# Minibinder mutations against an ArsR-type protein

The target is an HTH arsR-type domain-containing protein from Actinomycetes.

Target sequence: MTNHQADAAILKTLGHPVRLGIVRALAAQPETCACDFTELFDVSQPTISQHLKVLREAGVVSSRRRGVQICYSVRPEAVSALRALVEELEPVRLADAG

Starting binder: MSEEEMRRIIKRIMREYPDEMIGKAFMEEMLELAEEVGSSEEEEDLLIELYEDAGNDDEMKRAIRRVVGRFRDPELRRLLELFLEALESR

All structures and binding outcomes here are a computer model's predictions, not measurements.

## Trial 1

What happens on mutating glutamate 44 to aspartate in the binder's third helix?

Result: Computed binding goes up sharply, and this variant becomes the parent sequence. Both side chains lie against target Arg65 and form a salt bridge with it, and binder Ala34 now touches that arginine too. The shorter acid may hold Arg65 more snugly against the binder.

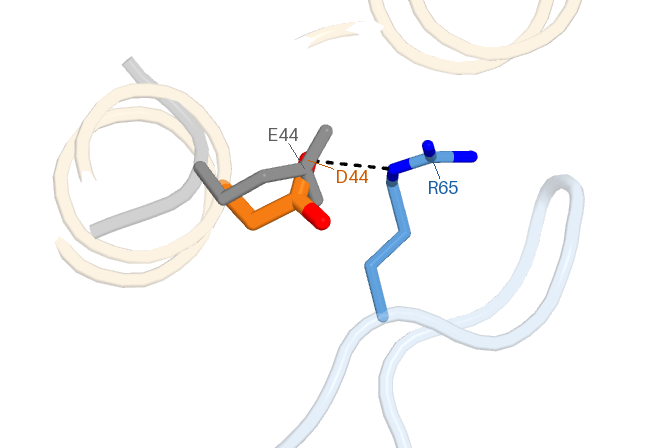
Glutamate 44 to aspartate, with the old side chain in gray, the new one in orange and target Arg65 in blue. The close-ups each come from a single predicted structure, whose polar contacts are dashed; some don't hold up in repeat predictions, and the text doesn't count them.

## Trial 2

One turn along that helix, what does changing isoleucine 48 to tryptophan do?

Result: It is expected to hurt badly, so isoleucine stays. Ile48 nestles against target Ser63, Arg64 and Ile70, whereas the tryptophan variant cannot be placed reliably on the target. The large ring system probably does not fit.

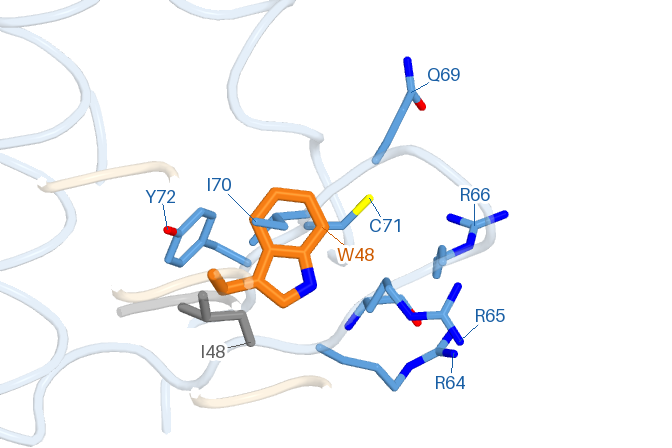
Isoleucine 48 to tryptophan, overlaid on the parent's pose near target Arg64, Arg65, Ile70 and Tyr72.

## Trial 3

How does the binder respond to mutating tyrosine 51 to threonine, also in helix 3?

Result: Computed binding goes down, and the parent sequence keeps tyrosine. Either residue touches target Ile70, so the contacts alone do not explain the drop. Threonine may cover that hydrophobic side chain less fully than an aromatic ring does.

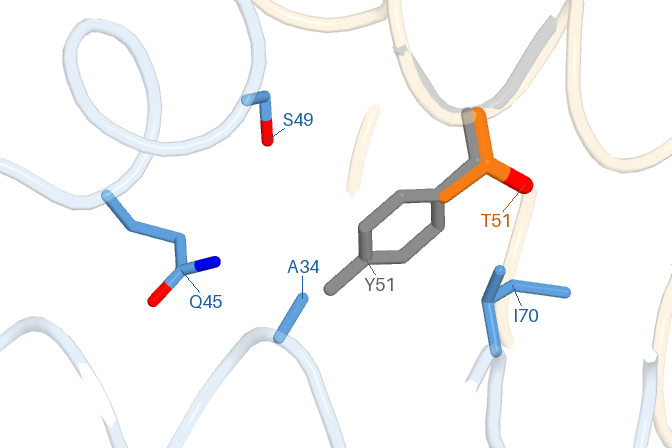
Tyrosine 51 to threonine, with target Ala34, Gln45, Ser49 and Ile70.

## Trial 4

What follows from changing aspartate 53 to histidine in the binder's helix 3?

Result: Computed binding falls steeply, and the mutation is dropped. Histidine still rests against target Lys53 but lacks aspartate's salt bridge to it. A new contact between binder Tyr51 and target Ala34 does not compensate, suggesting that the negative charge matters.

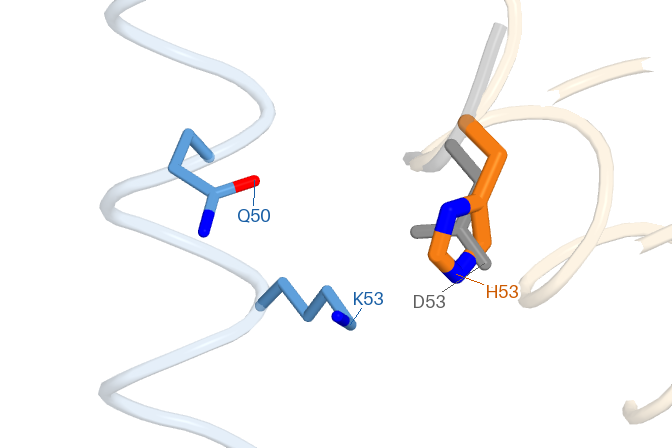
Aspartate 53 to histidine, beside target Gln50 and Lys53.

## Trial 5

In the binder's helix 5, what is the effect of mutating glutamate 75 to arginine?

Result: Computed binding is about the same, so the parent sequence stands. Neither residue makes lasting contact with the target, which probably explains why the charge reversal is tolerated. Binder Tyr51 again picks up target Ala34, without evident benefit.

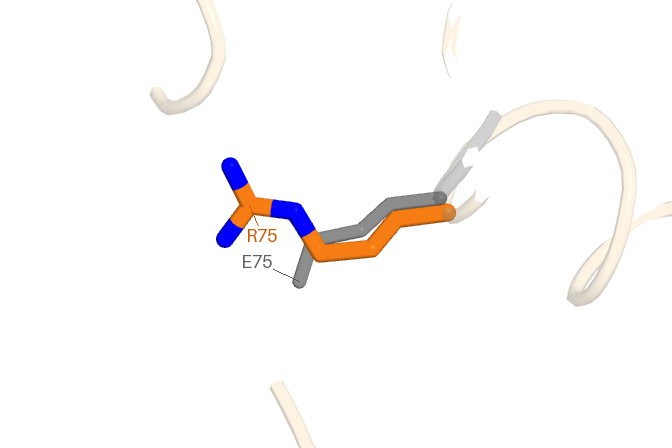
Glutamate 75 to arginine, with no target residue near enough to draw.

## Trial 6

Back in helix 3, how does changing glutamate 52 to aspartate fare?

Result: This is expected to hurt greatly, and glutamate is retained. Both acids touch target Lys53 and form a salt bridge with target Arg56, but only glutamate hydrogen-bonds to target Tyr72. Aspartate, one carbon shorter, appears unable to reach it. The substitution favored at binder position 44 thus has the opposite effect here.

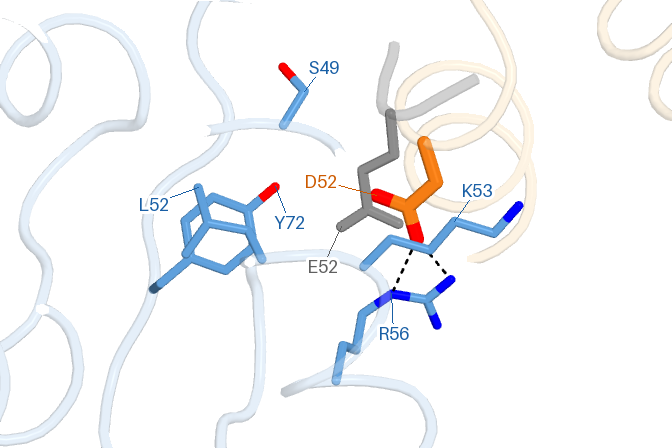
Glutamate 52 to aspartate, among target Lys53, Arg56 and Tyr72.

## Trial 7

What about mutating alanine 34 to leucine in the binder's helix 2?

Result: Computed binding goes down a long way, so alanine remains. Binder Ala34 sits against target Arg65, while leucine only grazes it, and binder Glu35 loses its salt bridge to the same arginine. The added bulk may push Arg65 out of position.

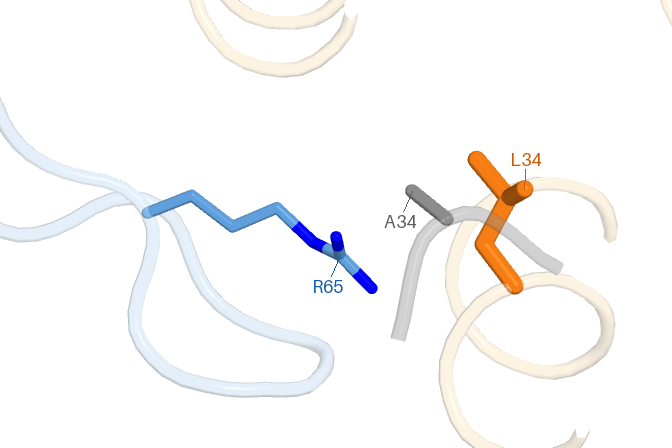
Binder alanine 34 to leucine, next to target Arg65.

## Trial 8

In the same helix, what comes of changing leucine 31 to alanine?

Result: There is a large fall in computed binding, and leucine stays. Leu31 spans target Arg65, Val68 and Ile70, of which alanine reaches only Val68. Binder Glu32 also loses touch with Val68, and binder Ala34 with Arg65. A methyl group seems too small to cover this largely hydrophobic patch.

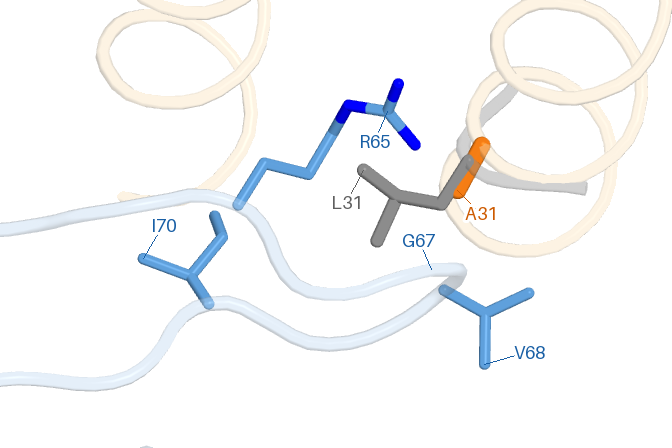
Leucine 31 to alanine, facing target Arg65, Gly67, Val68 and Ile70.

## Trial 9

What does mutating glutamate 52 to tyrosine do in the binder's helix 3?

Result: The mutation is expected to hurt severely and is set aside. Glutamate engages target Lys53, Arg56 and Tyr72, but the variant has no trustworthy bound arrangement to compare. Lost charge and added bulk could both contribute.

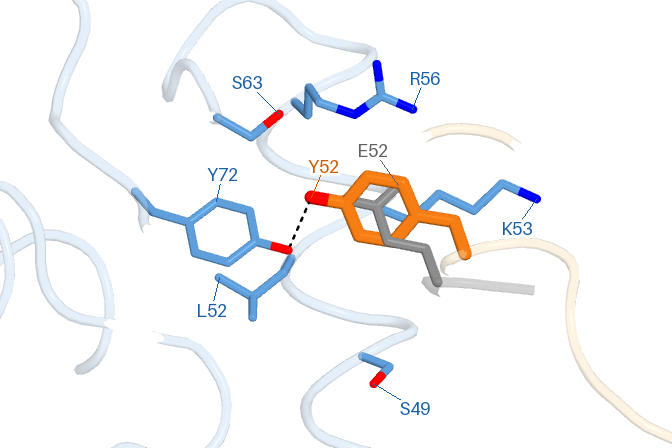
Glutamate 52 to tyrosine, with target Lys53, Arg56, Ser63 and Tyr72.

## Trial 10

At the next binder position, what is the effect of changing aspartate 53 to asparagine?

Result: Computed binding goes down, leaving the parent sequence unchanged. Asparagine still touches target Lys53, but a hydrogen bond replaces the salt bridge. Elsewhere, binder Tyr51 gains target Ala34, and binder Ala34 loses target Arg65. Since asparagine resembles aspartate in shape, the missing charge is the likely cause.

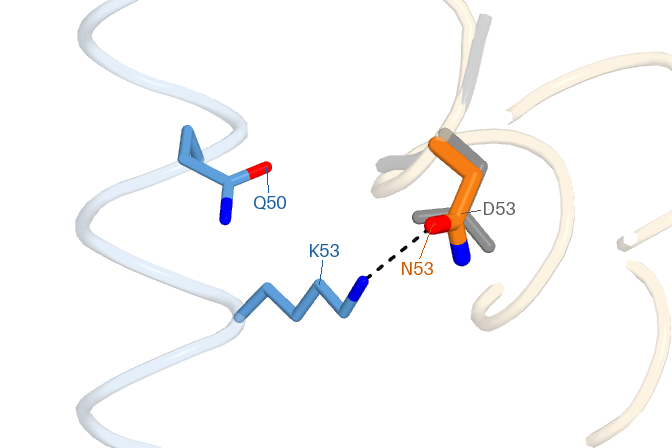
Aspartate 53 to asparagine, near target Gln50 and Lys53.

## Trial 11

How does mutating lysine 24 to phenylalanine in helix 2 affect the binder?

Result: It is expected to help, and Phe24 joins Asp44 in the parent sequence. Lysine touches only target Gln45, whereas the ring lies across target Gln45, Pro46 and Ser49. Binder Met21 now meets Gln45, binder Tyr51 meets target Ala34, and binder Glu52 gains a backbone hydrogen bond with Ser49, although binder Ala34 loses target Arg65. A flat, nonpolar ring plausibly suits the surface around the proline better than a flexible, charged chain.

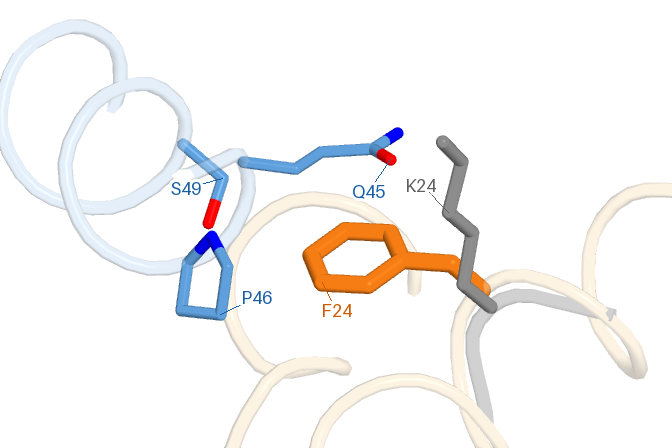
Lysine 24 to phenylalanine, with target Gln45, Pro46 and Ser49.

## Trial 12

Near the end of the binder's helix 5, what does changing serine 89 to alanine do?

Result: Computed binding holds roughly steady, and the mutation is not carried forward. Neither side chain consistently meets the target, so the hydroxyl presumably adds little to the interface.

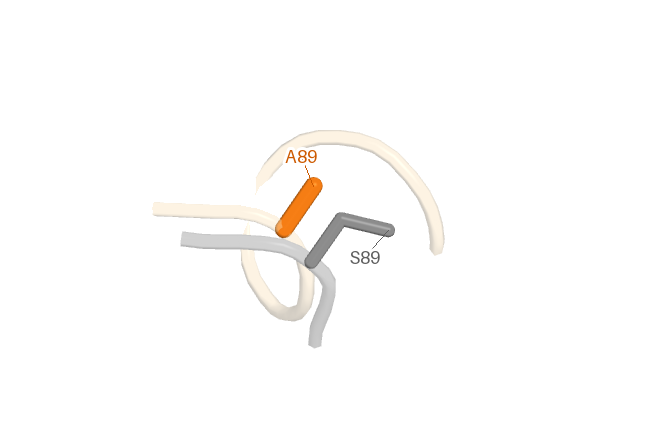
Serine 89 to alanine, with no target residue close enough to show.

## Trial 13

With Phe24 in the binder, what follows from mutating glutamate 52 to aspartate?

Result: Computed binding drops, so glutamate stays. Aspartate keeps the contact with target Lys53 and the salt bridge to target Arg56, but loses the close fit against Arg56 and the hydrogen bonds with target Ser49 and Tyr72. Binder Met21 and Ile48 gain contacts with target Pro46 and Arg56 respectively, and binder Glu59 forms a salt bridge with Lys53. These gains apparently cannot make up for the shorter reach.

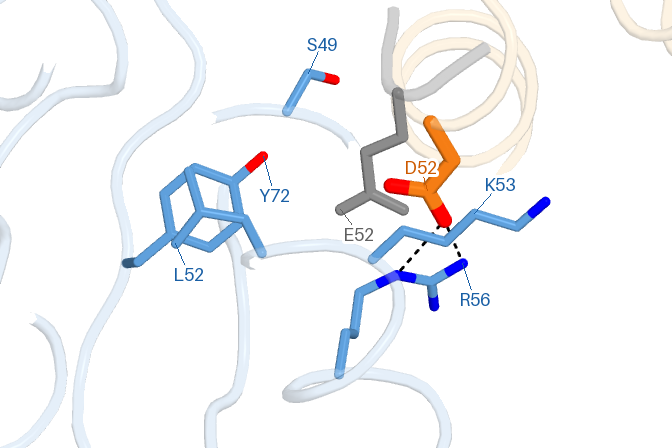
Glutamate 52 to aspartate, with target Ser49, Lys53, Arg56 and Tyr72.

## Trial 14

On this same parent sequence, how does changing aspartate 53 to asparagine fare?

Result: Once more it is expected to hurt, and aspartate is kept. The salt bridge and close packing with target Lys53 give way to a hydrogen bond, while binder Met21 gains target Pro46. A neutral partner again seems a poorer match for the positive lysine.

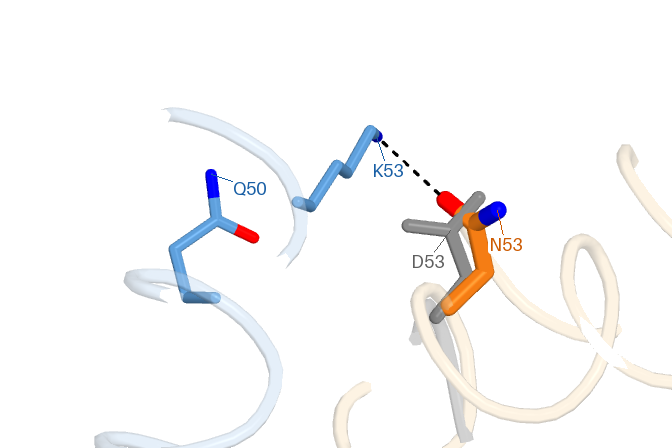
Aspartate 53 to asparagine, alongside target Gln50 and Lys53.

## Trial 15

What happens to the binder on mutating glutamate 52 to glutamine?

Result: Computed binding goes down sharply, and the parent sequence stands. Glutamine still touches target Lys53, but offers target Arg56 only a hydrogen bond in place of packing and a salt bridge. The hydrogen bonds with target Ser49 and Tyr72 disappear. Aspartate preserves the charge and glutamine the length, so this position appears to need both.

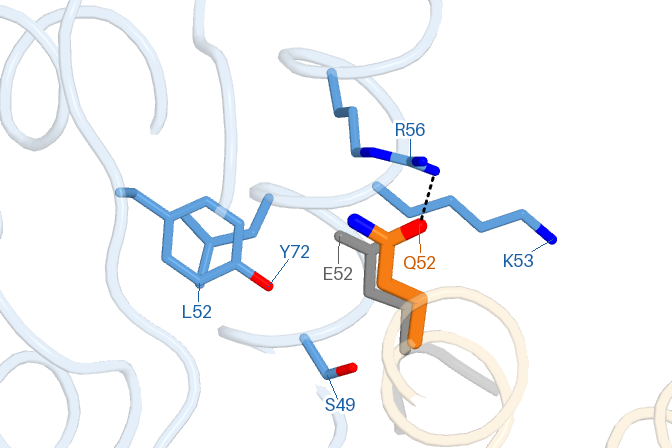
Glutamate 52 to glutamine, among target Ser49, Lys53, Arg56 and Tyr72.

## Trial 16

In the binder's helix 2, what is the effect of changing phenylalanine 24 to arginine?

Result: The change is expected to hurt, so phenylalanine remains. Arginine touches target Gln45 and hydrogen-bonds to target Ser49, but loses target Pro46. Binder Met21 no longer meets Gln45, and binder Tyr51 and Glu52 lose their hydrogen bonds with Gln45 and Ser49 respectively, though binder Ala34 regains target Arg65. Like lysine, arginine seems to cover this surface less well than the ring.

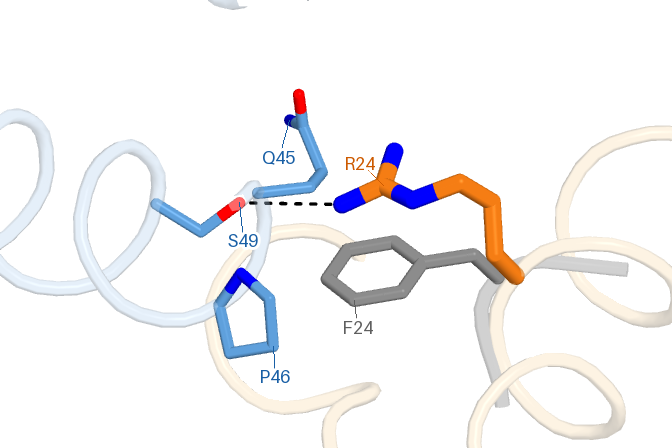
Phenylalanine 24 to arginine, beside target Gln45, Pro46 and Ser49.

## What the target wants from a binder

The best design carries glutamate 44 to aspartate and lysine 24 to phenylalanine, and its computed binding is far above that of the starting binder.

Final sequence: MSEEEMRRIIKRIMREYPDEMIGFAFMEEMLELAEEVGSSEEEDDLLIELYEDAGNDDEMKRAIRRVVGRFRDPELRRLLELFLEALESR

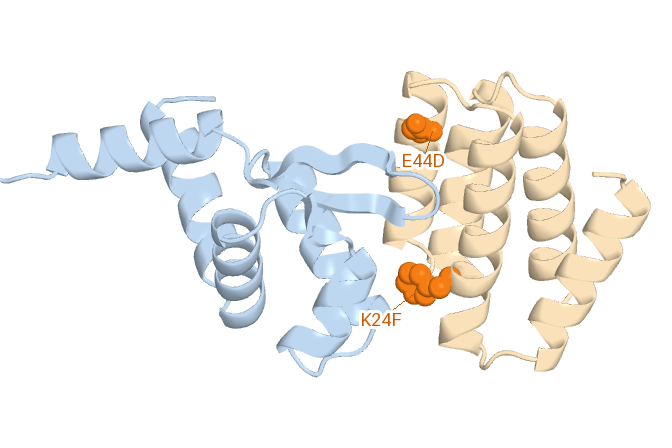
The final complex, with the target in pale blue, the binder in pale orange and side chains that differ from the start as orange spheres.

The predictions favor an interface built from binder helices 2 and 3, with acids facing the target's positive side chains. Binder Asp44 and Glu35 pair with target Arg65, binder Asp53 with target Lys53, and binder Glu52 with target Arg56 while also reaching target Tyr72. Length matters alongside charge: the shorter acid is preferred at position 44 and the longer at 52.

They also favor well-sized hydrophobic and aromatic residues. Binder Phe24 covers the surface around target Pro46, while binder Leu31, Ile48 and Tyr51 gather around target Ile70.

The binder changes predicted to be worth avoiding are removing the charge at 52 or 53, adding bulk at 34 or 48, shrinking 31 or 51, and placing a long positive side chain at 24. The mutations at 75 and 89, away from the interface, make little computed difference.